# Reading an antibody interface on a cupredoxin domain

A phenylalanine sits in a loop of this target, with a glutamate just before it and an aspartate close behind. Nearby strands carry more glutamates and an isoleucine, so the site mixes negative charge with hydrophobic surface. The target is a cupredoxin domain-containing protein from Hyphomicrobiales, and the sequence shown may be just one of its domains.

Target sequence: MAVAFCGGALVAASPALAEDGPTLTLTVKDHKFDQAQPKAVANKPFTIIVKNLDQTPMEFESKSLRVEKIIKGGAEASFKIRALAPGKYKFEDEFHDKTAKGELVVE

The binder is an antibody Fv, made of a heavy and a light variable domain.

Starting design: VH: EVQLVESGGGLVQPGGSLRLSCAASGFTVSEYGMHWVRQAPGKGLEWVAYIYQDVDLISYADSVKGRFTISADTSKNTAYLQMNSLRAEDTAVYYCARSLTPTSRAFAYWGQGTLVTVSS VL: DIQMTQSPSSLSASVGDRVTITCRASQSNVKKVAWYQQKPGKAPKLLIYSNSNLYSGVPSRFSGSRSGTDFTLTISSLQPEDFATYYCQQGKGTLYTFGQGTKVEIK

Backbone model:
């Protein structure tokens, strides 16, 4: 029985916050990502959310991140990414790859 | 087993219309890229049109834009090619093809083809 | 508009020969090519996808590679059933293009 130290309210912080890892949000508009070199923390899993603000479909694609998905205009998709070693990981919108590409910097 | 069966080919006059069907089995037609590819007698392959219904993609080759309409009906699991304002150069065997995976640009499955002849 | 130019347009070869067919893309953003075999009166068959991946059931004597805008199909030891017409094909964005074909004939 312990001394019931119910901190009360807390939140409990929601364990989900502790378990999911950080979230990186990328937005595509006018066939360009909002971040050309977004950053992530090495050796921790994380989530990428890609929001397509254009009216036409895009294809988020990265061999090194092991993702490839077509996202309707106005829609979004979520990608769980494994823990990554430090390095640079290319990604693109394959439908508009002259303008919509970037490089995730993991450090 | 994935199968594609085209139908609806035949003889038609210039300026006429024809609708081709591609009956699909072994998969849901809306979940993949569905393509029409044609081959004029003695000639090479020419991509014609593409639909990927689940992501609202439709595209046409310039040679058929404005004259042909691709569609799909999931309740019948069938893709269609409505061909209007037909010309002699549209004479070909028309193949229906499906992509290897939902995102692949390769055509893994093909029907046997249906012949369209546009002649006076 | 992307063009795929195959060479040669035709070739004559003997059983056992090494055969190489090249497809050149008109634009450097073409990164993935598929290869097809077609025999008279038949639908095309997929051989290679994404430059170098062998489609299921295709014999290992077929291989593919990329160097810049040049994409190559190689048959290491031609067999009697390999006399056919071969096509390369790319898809970029929402548009797809075939090469004009290469006919491989018995010498």
């Amino acid at each position: 029985m312990a001394v019931a130290f119910c901190g009360g309210a807390l939140v409990a912080a929601s364990p989900a916050l502790a378990e999911d890892g950080p979230t990186l949000t990328l937005t595509v508009k006018d066939h360009k990502f909002d971040q050309a070199q977004p950053k992530a923390v090495a050796n921790k899993p994380f989530t990428i959310i890609v929001k397509n603000l254009d009216q036409t479909p895009m294809e988020f694609e990265s061999k090194s991140l092991r993702v490839e998905k077509i996202i309707k205009g106005g829609a979004e998709a979520s990608f769980k990414i494994r823990a990554l070693a430090p390095g640079k990981y290319k990604f693109e919108d394959e439908f508009h790859d002259k303008t919509a590409k970037g490089e995730l910097v993991v450090e | 087993e994935v199968q594609l069966v085209e139908s609806g080919g035949g003889l038609v006059q210039p300026g006429g219309s024809l609708r081709l069907s591609c009956a699909a089995s072994g998969f849901t037609v809306s979940e993949y890229g569905m393509h029409w590819v044609r081959q004029a007698p003695g000639k090479g392959l020419e991509w014609v049109a593409y639909i990927y219904q689940d992501v609202d993609l439709i595209s046409y080759a310039d040679s058929v834009k404005g004259r042909f309409t691709i569609s799909a009906d999931t309740s019948k699991n069938t893709a269609y090619l409505q061909m209007n304002s037909l010309r002699a150069e549209d004479t070909a065997v028309y193949y229906c093809a499906r992509s290897l995976t939902p995102t692949s640009r390769a055509f893994a499955y093909w029907g046997q083809g249906t012949l369209v002849t546009v002649s006076s | 508009d992307i063009q795929m130019t195959q060479s040669p347009s035709s070739l004559s070869a003997s059983v056992g020969d090494r055969v190489t067919i090249t497809c050149r893309a008109s634009q450097s953003n073409v990164k993935k090519v598929a290869w097809y075999q077609q025999k008279p009166g038949k639908a095309p068959k997929l051989l290679i996808y994404s430059n170098s991946n062998l489609y299921s059931g295709v014999p290992s004597r077929f291989s593919g590679s990329r160097s810049g805008t040049d994409f190559t199909l190689t048959i290491s030891s031609l067999q009697p059933e390999d006399f056919a017409t071969y096509y390369c094909q790319q898809g970029k964005g929402t548009l797809y293009t075939f090469g004009q074909g290469t006919k491989v004939e018995i010498k």

All structures and outcomes here are computed predictions, with no experimental check. Binder residues carry the prefix H: or L:, and target residues carry none. Numbering runs sequentially along each chain instead of following an antibody scheme.

At the start, the heavy chain's second binding loop, CDR-H2, lays H:Y52 and H:V55 against I70 and H:L57 against P57 and F95, while H:D56 forms a salt bridge with K72. In CDR-H3, H:T103 rests on E68 and I70, and H:R105 pairs with E59 and E94 while leaning on F95. On the light chain, L:K31 pairs with E92, L:K32 with E61, and L:K92 with E94 and D97.

Each step edits the current lead, meaning the best design so far, and is compared with it.

## Step 1: H:P102→D

Should the binder carry H:P102→D, its predicted affinity holds steady. Proline and aspartate alike only graze I70 from this CDR-H3 position, which may explain why such different chemistry matters so little. A hydrogen bond appears between the backbone of L:G93 and E94, without a clear overall gain. The starting design remains the current lead.

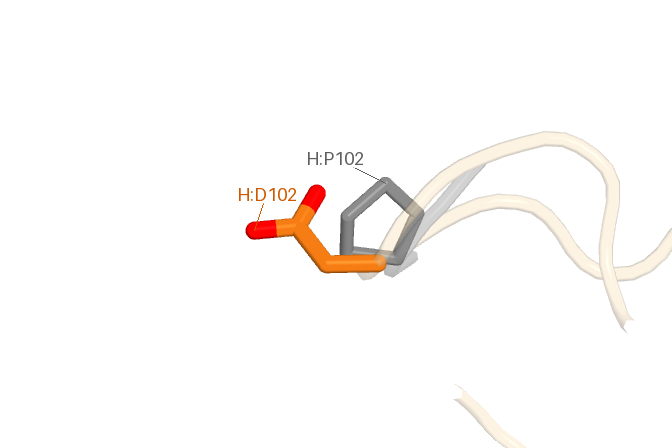
Close-up of H:P102→D, with the old side chain gray and the new one orange; target residues, blue in these views, are too distant to be drawn here. Dashes in these pictures mark polar contacts in a single prediction; the text goes by what most predictions agree on, which may be fewer bonds.

## Step 2: H:L57→D

According to the prediction, H:L57→D makes the binder far worse at holding the target. Leucine lies against the rings of P57 and F95, a natural setting for a hydrocarbon side chain. With aspartate, the binder cannot be placed reliably, so there are no new contacts to interpret. A short, charged group probably makes a poor cover for this nonpolar patch. Leucine stays.

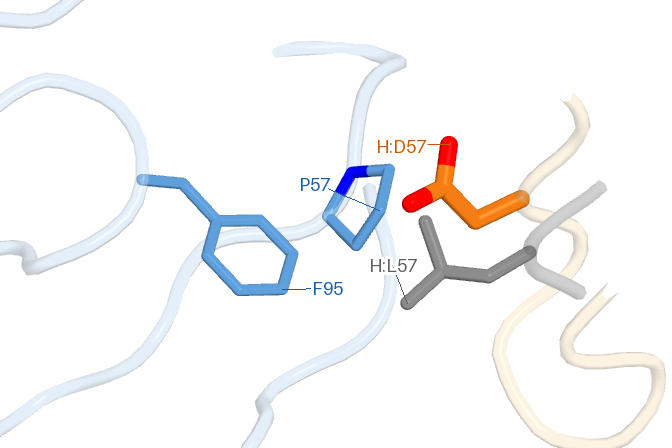
H:L57→D, shown with target residues P57 and F95.

## Step 3: H:D56→M

With H:D56→M, predicted affinity goes down. Aspartate pairs with K72, a positive charge on a largely acidic site, whereas neutral methionine merely brushes P57. That faint contact seems a poor exchange for the salt bridge, and the edit is dropped.

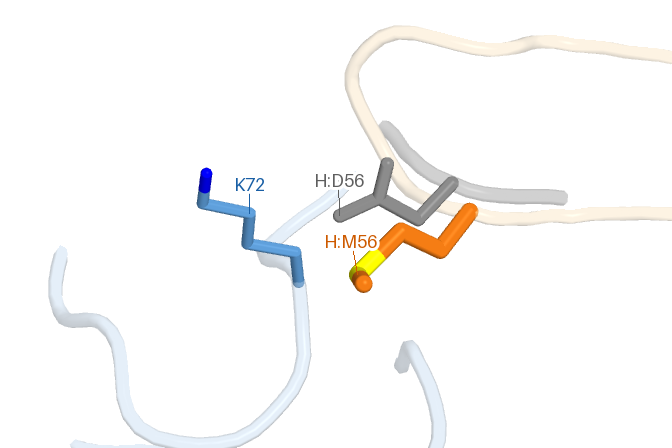
H:D56→M, shown with target residue K72.

## Step 4: H:R105→K

Our model estimates that H:R105→K boosts binding. Lysine preserves arginine's salt bridges to E59 and E94 but no longer leans on F95. The light chain shifts too: L:T94 settles against F95, the L:G93 backbone hydrogen-bonds to E94, and L:K92 takes over from L:K31 as the partner of E92.

One reading is that lysine's smaller tip supplies the same charge while leaving room for CDR-L3 to approach. This variant becomes the current lead.

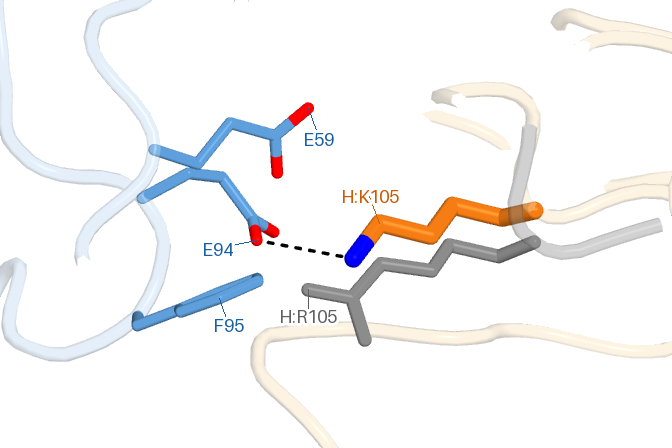
H:R105→K, shown with target residues E59, E94 and F95.

## Step 5: H:T101→S

Given H:T101→S, the variant is expected to roughly equal the current lead in binding. The edit removes a methyl group in CDR-H3 and keeps the hydroxyl. Neither residue makes lasting contact with the target, so the interface probably has little to gain or lose. Threonine is retained.

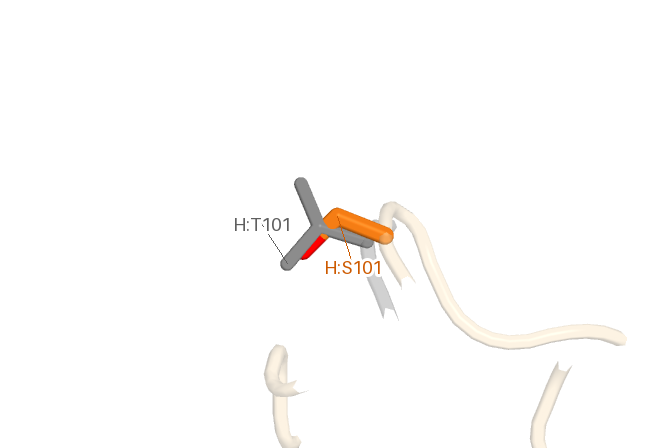
H:T101→S, with no target residue near enough to be drawn.

## Step 6: L:G93→E

If the binder carries L:G93→E, its predicted affinity falls. Glycine hydrogen-bonds to E94 through its backbone in CDR-L3. Glutamate gives up that bond and lies against F95, bringing its negative charge close to D97. Next door, L:K92 loses its salt bridge to E92. Repulsion from D97 plausibly unsettles the loop by more than the new packing repays, and the edit is not kept.

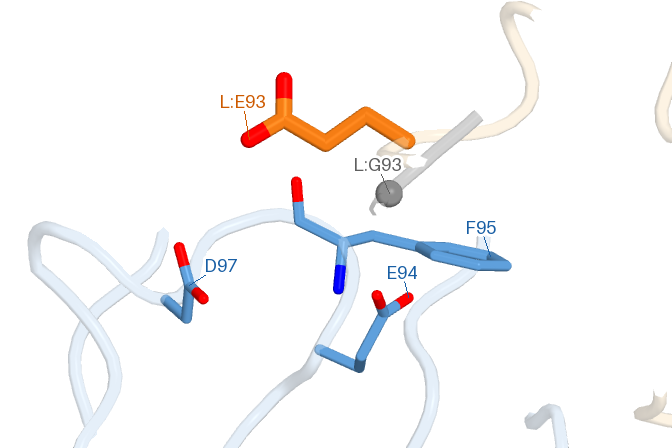
L:G93→E, shown with target residues E94, F95 and D97.

## Step 7: H:D54→E

The prediction for H:D54→E is a binder no better or worse at holding the target. Aspartate in this CDR-H2 position only skims K72. Glutamate reaches one methylene group further, yet its contact is just as faint: opposite charges in the same neighbourhood do not guarantee a salt bridge. The current lead is unchanged.

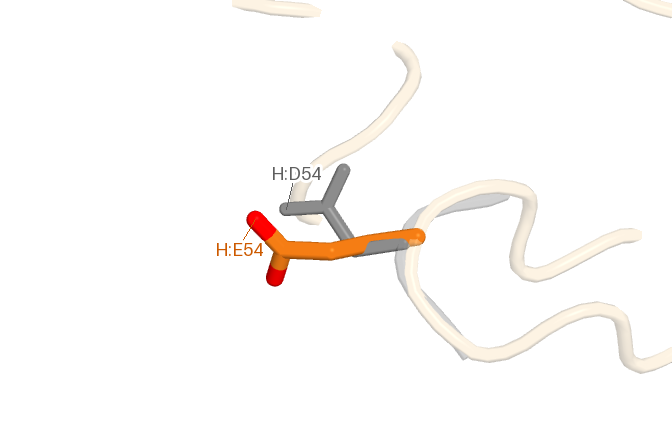
H:D54→E, with no target residue close enough to appear.

## Step 8: H:Y52→F

For H:Y52→F, computed affinity is essentially flat. Both aromatic rings rest against I70, and they differ only in tyrosine's hydroxyl. That group therefore appears to contribute little at this hydrophobic contact. The current lead keeps its tyrosine.

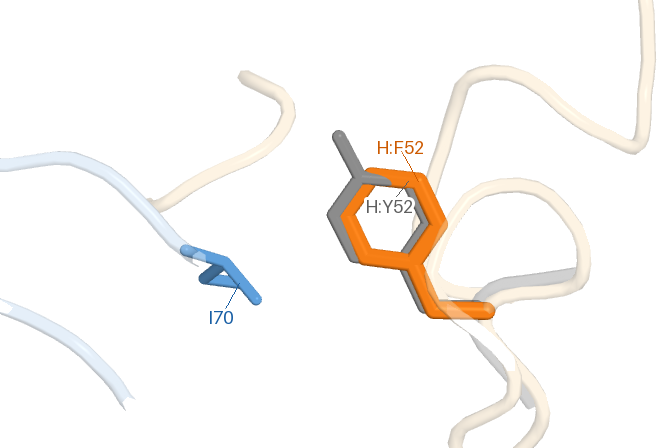
H:Y52→F, shown with target residue I70.

## Step 9: H:Y52→I and L:K92→R

Our model estimates that H:Y52→I and L:K92→R together improve binding. Isoleucine makes only glancing contact with I70, where tyrosine packs against it. In CDR-L3, lysine forms salt bridges with E92, E94 and D97 and lies along the last two. Arginine keeps the salt bridges to E92 and D97, and its contact with E94 is reduced to packing.

Arginine's broad, charged tip is generally well suited to clustered carboxylates, but the contacts thin out at both positions and do not explain the gain. Neither edit is tested alone, so neither can take the credit. Both enter the current lead.

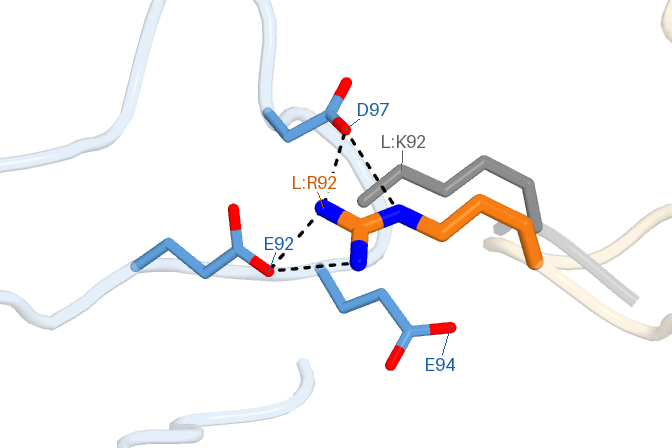
L:K92→R, shown with target residues E92, E94 and D97.

## Step 10: H:D54→W

Given H:D54→W, the variant is expected to fall far short of the current lead in binding. Aspartate skims K72, and tryptophan, for all its size, only brushes I70 and K72. Meanwhile H:D56 loses its salt bridge to K72, and H:T103 comes away from E68.

Since glutamate is tolerated here, the trouble may be the ring's bulk, the lost negative charge, or both. Even a position with little contact of its own can disturb its neighbours. Aspartate stays.

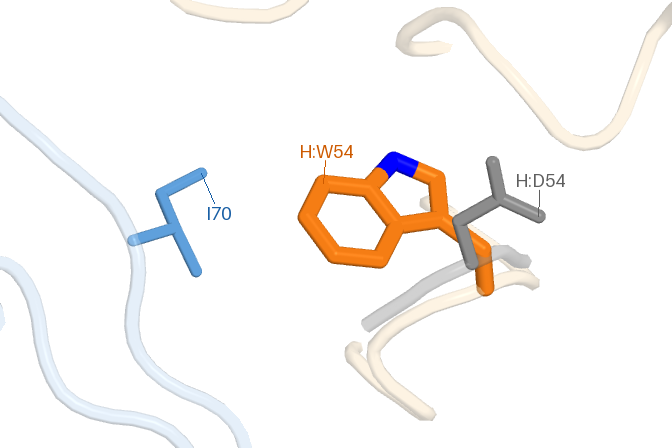
H:D54→W, shown with target residue I70.

## Step 11: L:G91→K

Should the binder carry L:G91→K, its modelled affinity drops. Glycine in CDR-L3 hardly meets E94, whereas lysine forms salt bridges with E59 and E94. These are already the partners of H:K105, which loses E94 and picks up E61 and E68. H:T103 also gains contact with K69.

The added contacts look favorable, so they do not readily explain the decline. Possibly the lysines crowd each other, or the loop depends on glycine's flexibility. The edit is discarded.

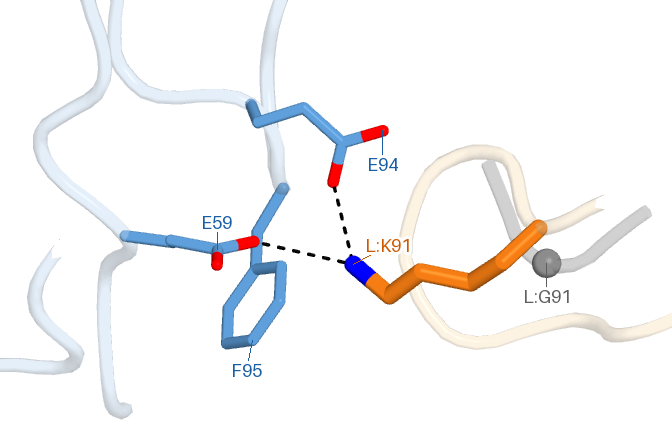
L:G91→K, shown with target residues E59, E94 and F95.

## Step 12: L:T94→D

According to the prediction, L:T94→D leaves the binder much worse at holding the target. Threonine sits against F95 from CDR-L3, while aspartate scarcely reaches the ring, and the backbone hydrogen bond from L:G93 to E94 disappears. Aspartate lacks threonine's methyl group and brings negative charge to an acidic loop; both features probably count against it. Threonine remains.

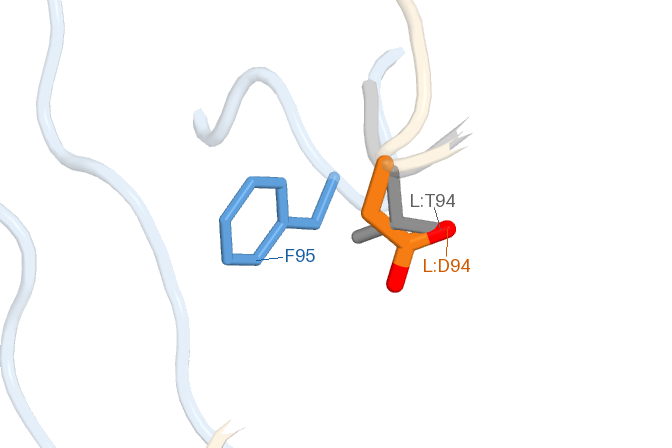
L:T94→D, shown with target residue F95.

## Step 13: H:K105→H

With H:K105→H, predicted affinity is sharply down. Lysine pairs with E59 and E94, but histidine keeps no stable contact with the target. The L:G93 backbone bond to E94 is lost as well.

Histidine is shorter and mostly uncharged at neutral pH. Taken with step 4, this suggests that the position needs both reach and a dependable positive charge, preferably on a compact tip. The current lead keeps lysine.

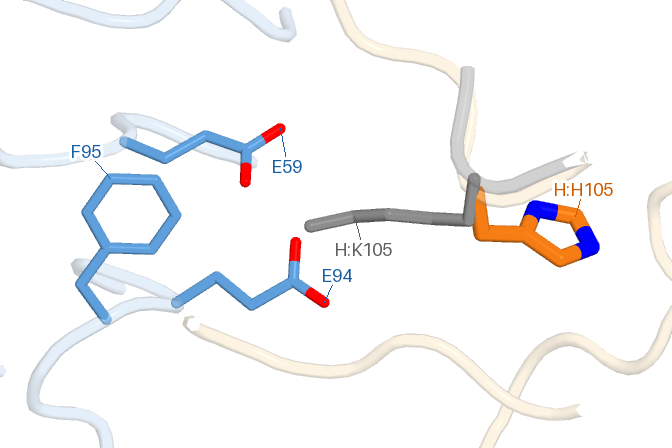
H:K105→H, shown with target residues E59, E94 and F95.

## Step 14: H:V55→W

Our model estimates that H:V55→W greatly diminishes binding. Valine rests on I70, and tryptophan spreads over both I70 and K72. The H:D54 backbone gains a hydrogen bond to K72, but H:T103 loses contact with E68.

That same loss accompanies tryptophan in step 10, hinting that a large ring in this part of CDR-H2 shifts how CDR-H3 sits. The contacts alone do not account for so large a drop. Valine is retained.

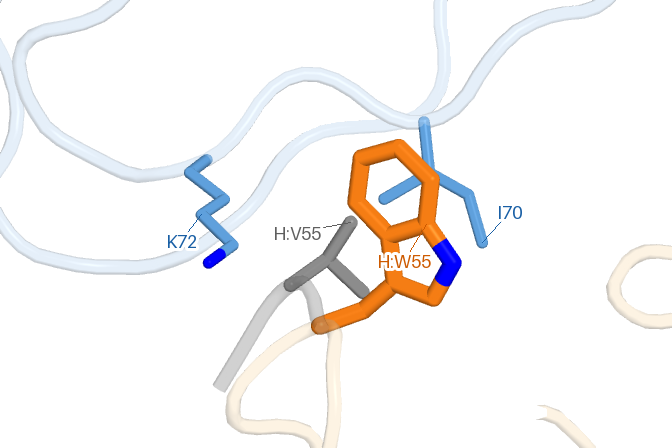
H:V55→W, shown with target residues I70 and K72.

## Step 15: L:G93→N

Given L:G93→N, the variant is expected to surpass the current lead in binding. Asparagine preserves glycine's backbone hydrogen bond to E94 and adds hydrogen bonds to the E94 backbone and to D97. Its neighbour L:R92 gains a salt bridge with E94.

Compare the glutamate of step 6, which puts like charge beside D97. A neutral amide can donate hydrogen bonds to this acidic loop without being repelled, which likely explains the opposite outcomes. This variant becomes the current lead.

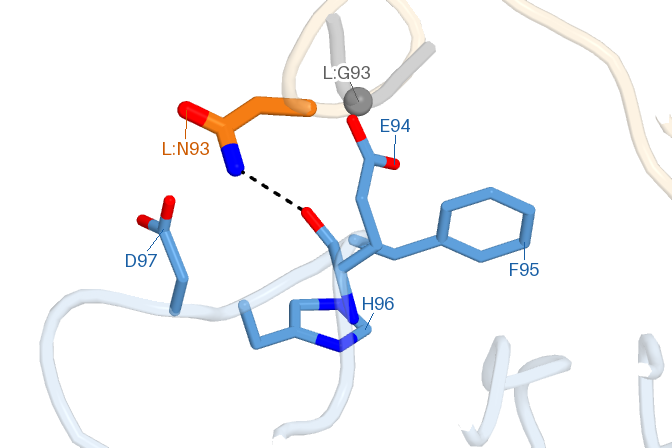
L:G93→N, shown with target residues E94, F95, H96 and D97.

## Step 16: H:D54→E

Should the updated lead carry H:D54→E, its predicted affinity stays about level. As in step 7, either acid makes only slight contact with K72. The intervening edits seem to give the longer side chain no new opportunity, and aspartate stays.

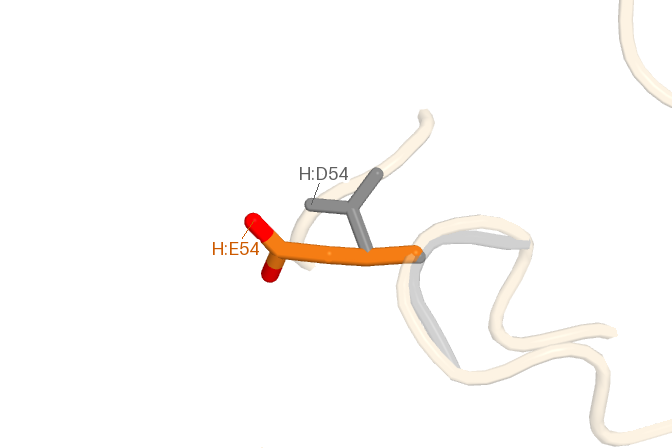
H:D54→E in the updated lead, with no target residue near enough to be drawn.

## Step 17: L:Y55→F

According to the prediction, L:Y55→F makes no clear difference to the binder's hold on the target. Neither ring has a persistent target contact from this CDR-L2 position, so removing the hydroxyl presumably leaves the interface alone. The edit is not carried forward.

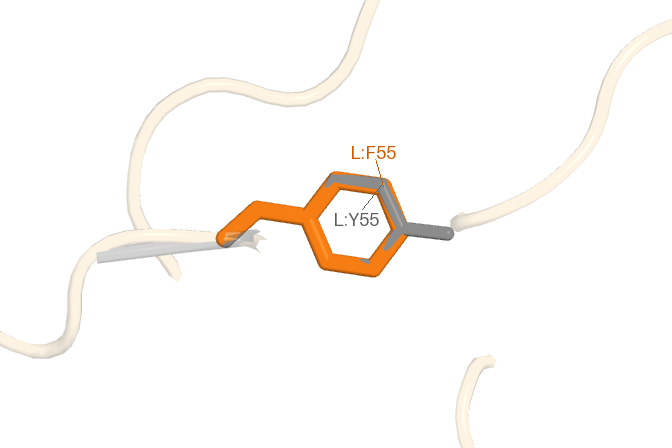
L:Y55→F, with no target residue within drawing range.

## The resulting design

The best design overall comes from step 15 and carries H:Y52→I, H:R105→K, L:K92→R and L:G93→N. It is predicted to bind far better than the starting design, and its interface is modelled with confidence.

Final design: VH: EVQLVESGGGLVQPGGSLRLSCAASGFTVSEYGMHWVRQAPGKGLEWVAYIIQDVDLISYADSVKGRFTISADTSKNTAYLQMNSLRAEDTAVYYCARSLTPTSKAFAYWGQGTLVTVSS VL: DIQMTQSPSSLSASVGDRVTITCRASQSNVKKVAWYQQKPGKAPKLLIYSNSNLYSGVPSRFSGSRSGTDFTLTISSLQPEDFATYYCQQGRNTLYTFGQGTKVEIK

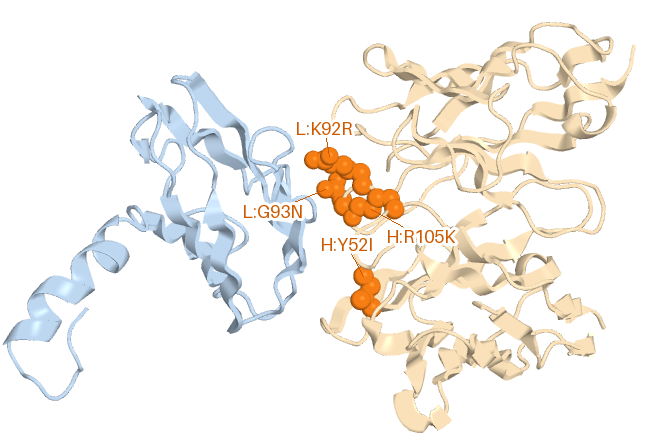
The whole final complex, with the target pale blue, the binder pale orange, and side chains that differ from the start shown as orange spheres.

## What this target wants from a binder

The predictions favor well-placed positive charges facing the acidic residues. H:K105 pairs with E59 and E94, where lysine does better than arginine and far better than histidine. L:R92 pairs with E92, E94 and D97, although its advantage over lysine cannot be separated from H:Y52→I. A neutral hydrogen-bond donor, L:N93, suits the edge of E94 and D97. L:K32 pairs with E61 and E68, and L:N29 hydrogen-bonds to D97, though neither position is tested by an edit.

On the hydrophobic surfaces, the predictions favor uncharged side chains of modest size: H:L57 against P57 and F95, L:T94 against F95, and H:V55 against I70, with H:T103 beside it on E68 and I70. Negative charge is favored at H:D56, opposite K72.

They disfavor acids near F95 and D97, tryptophan in place of H:D54 or H:V55, and an extra lysine at L:G91, where it competes for glutamates that already have a partner.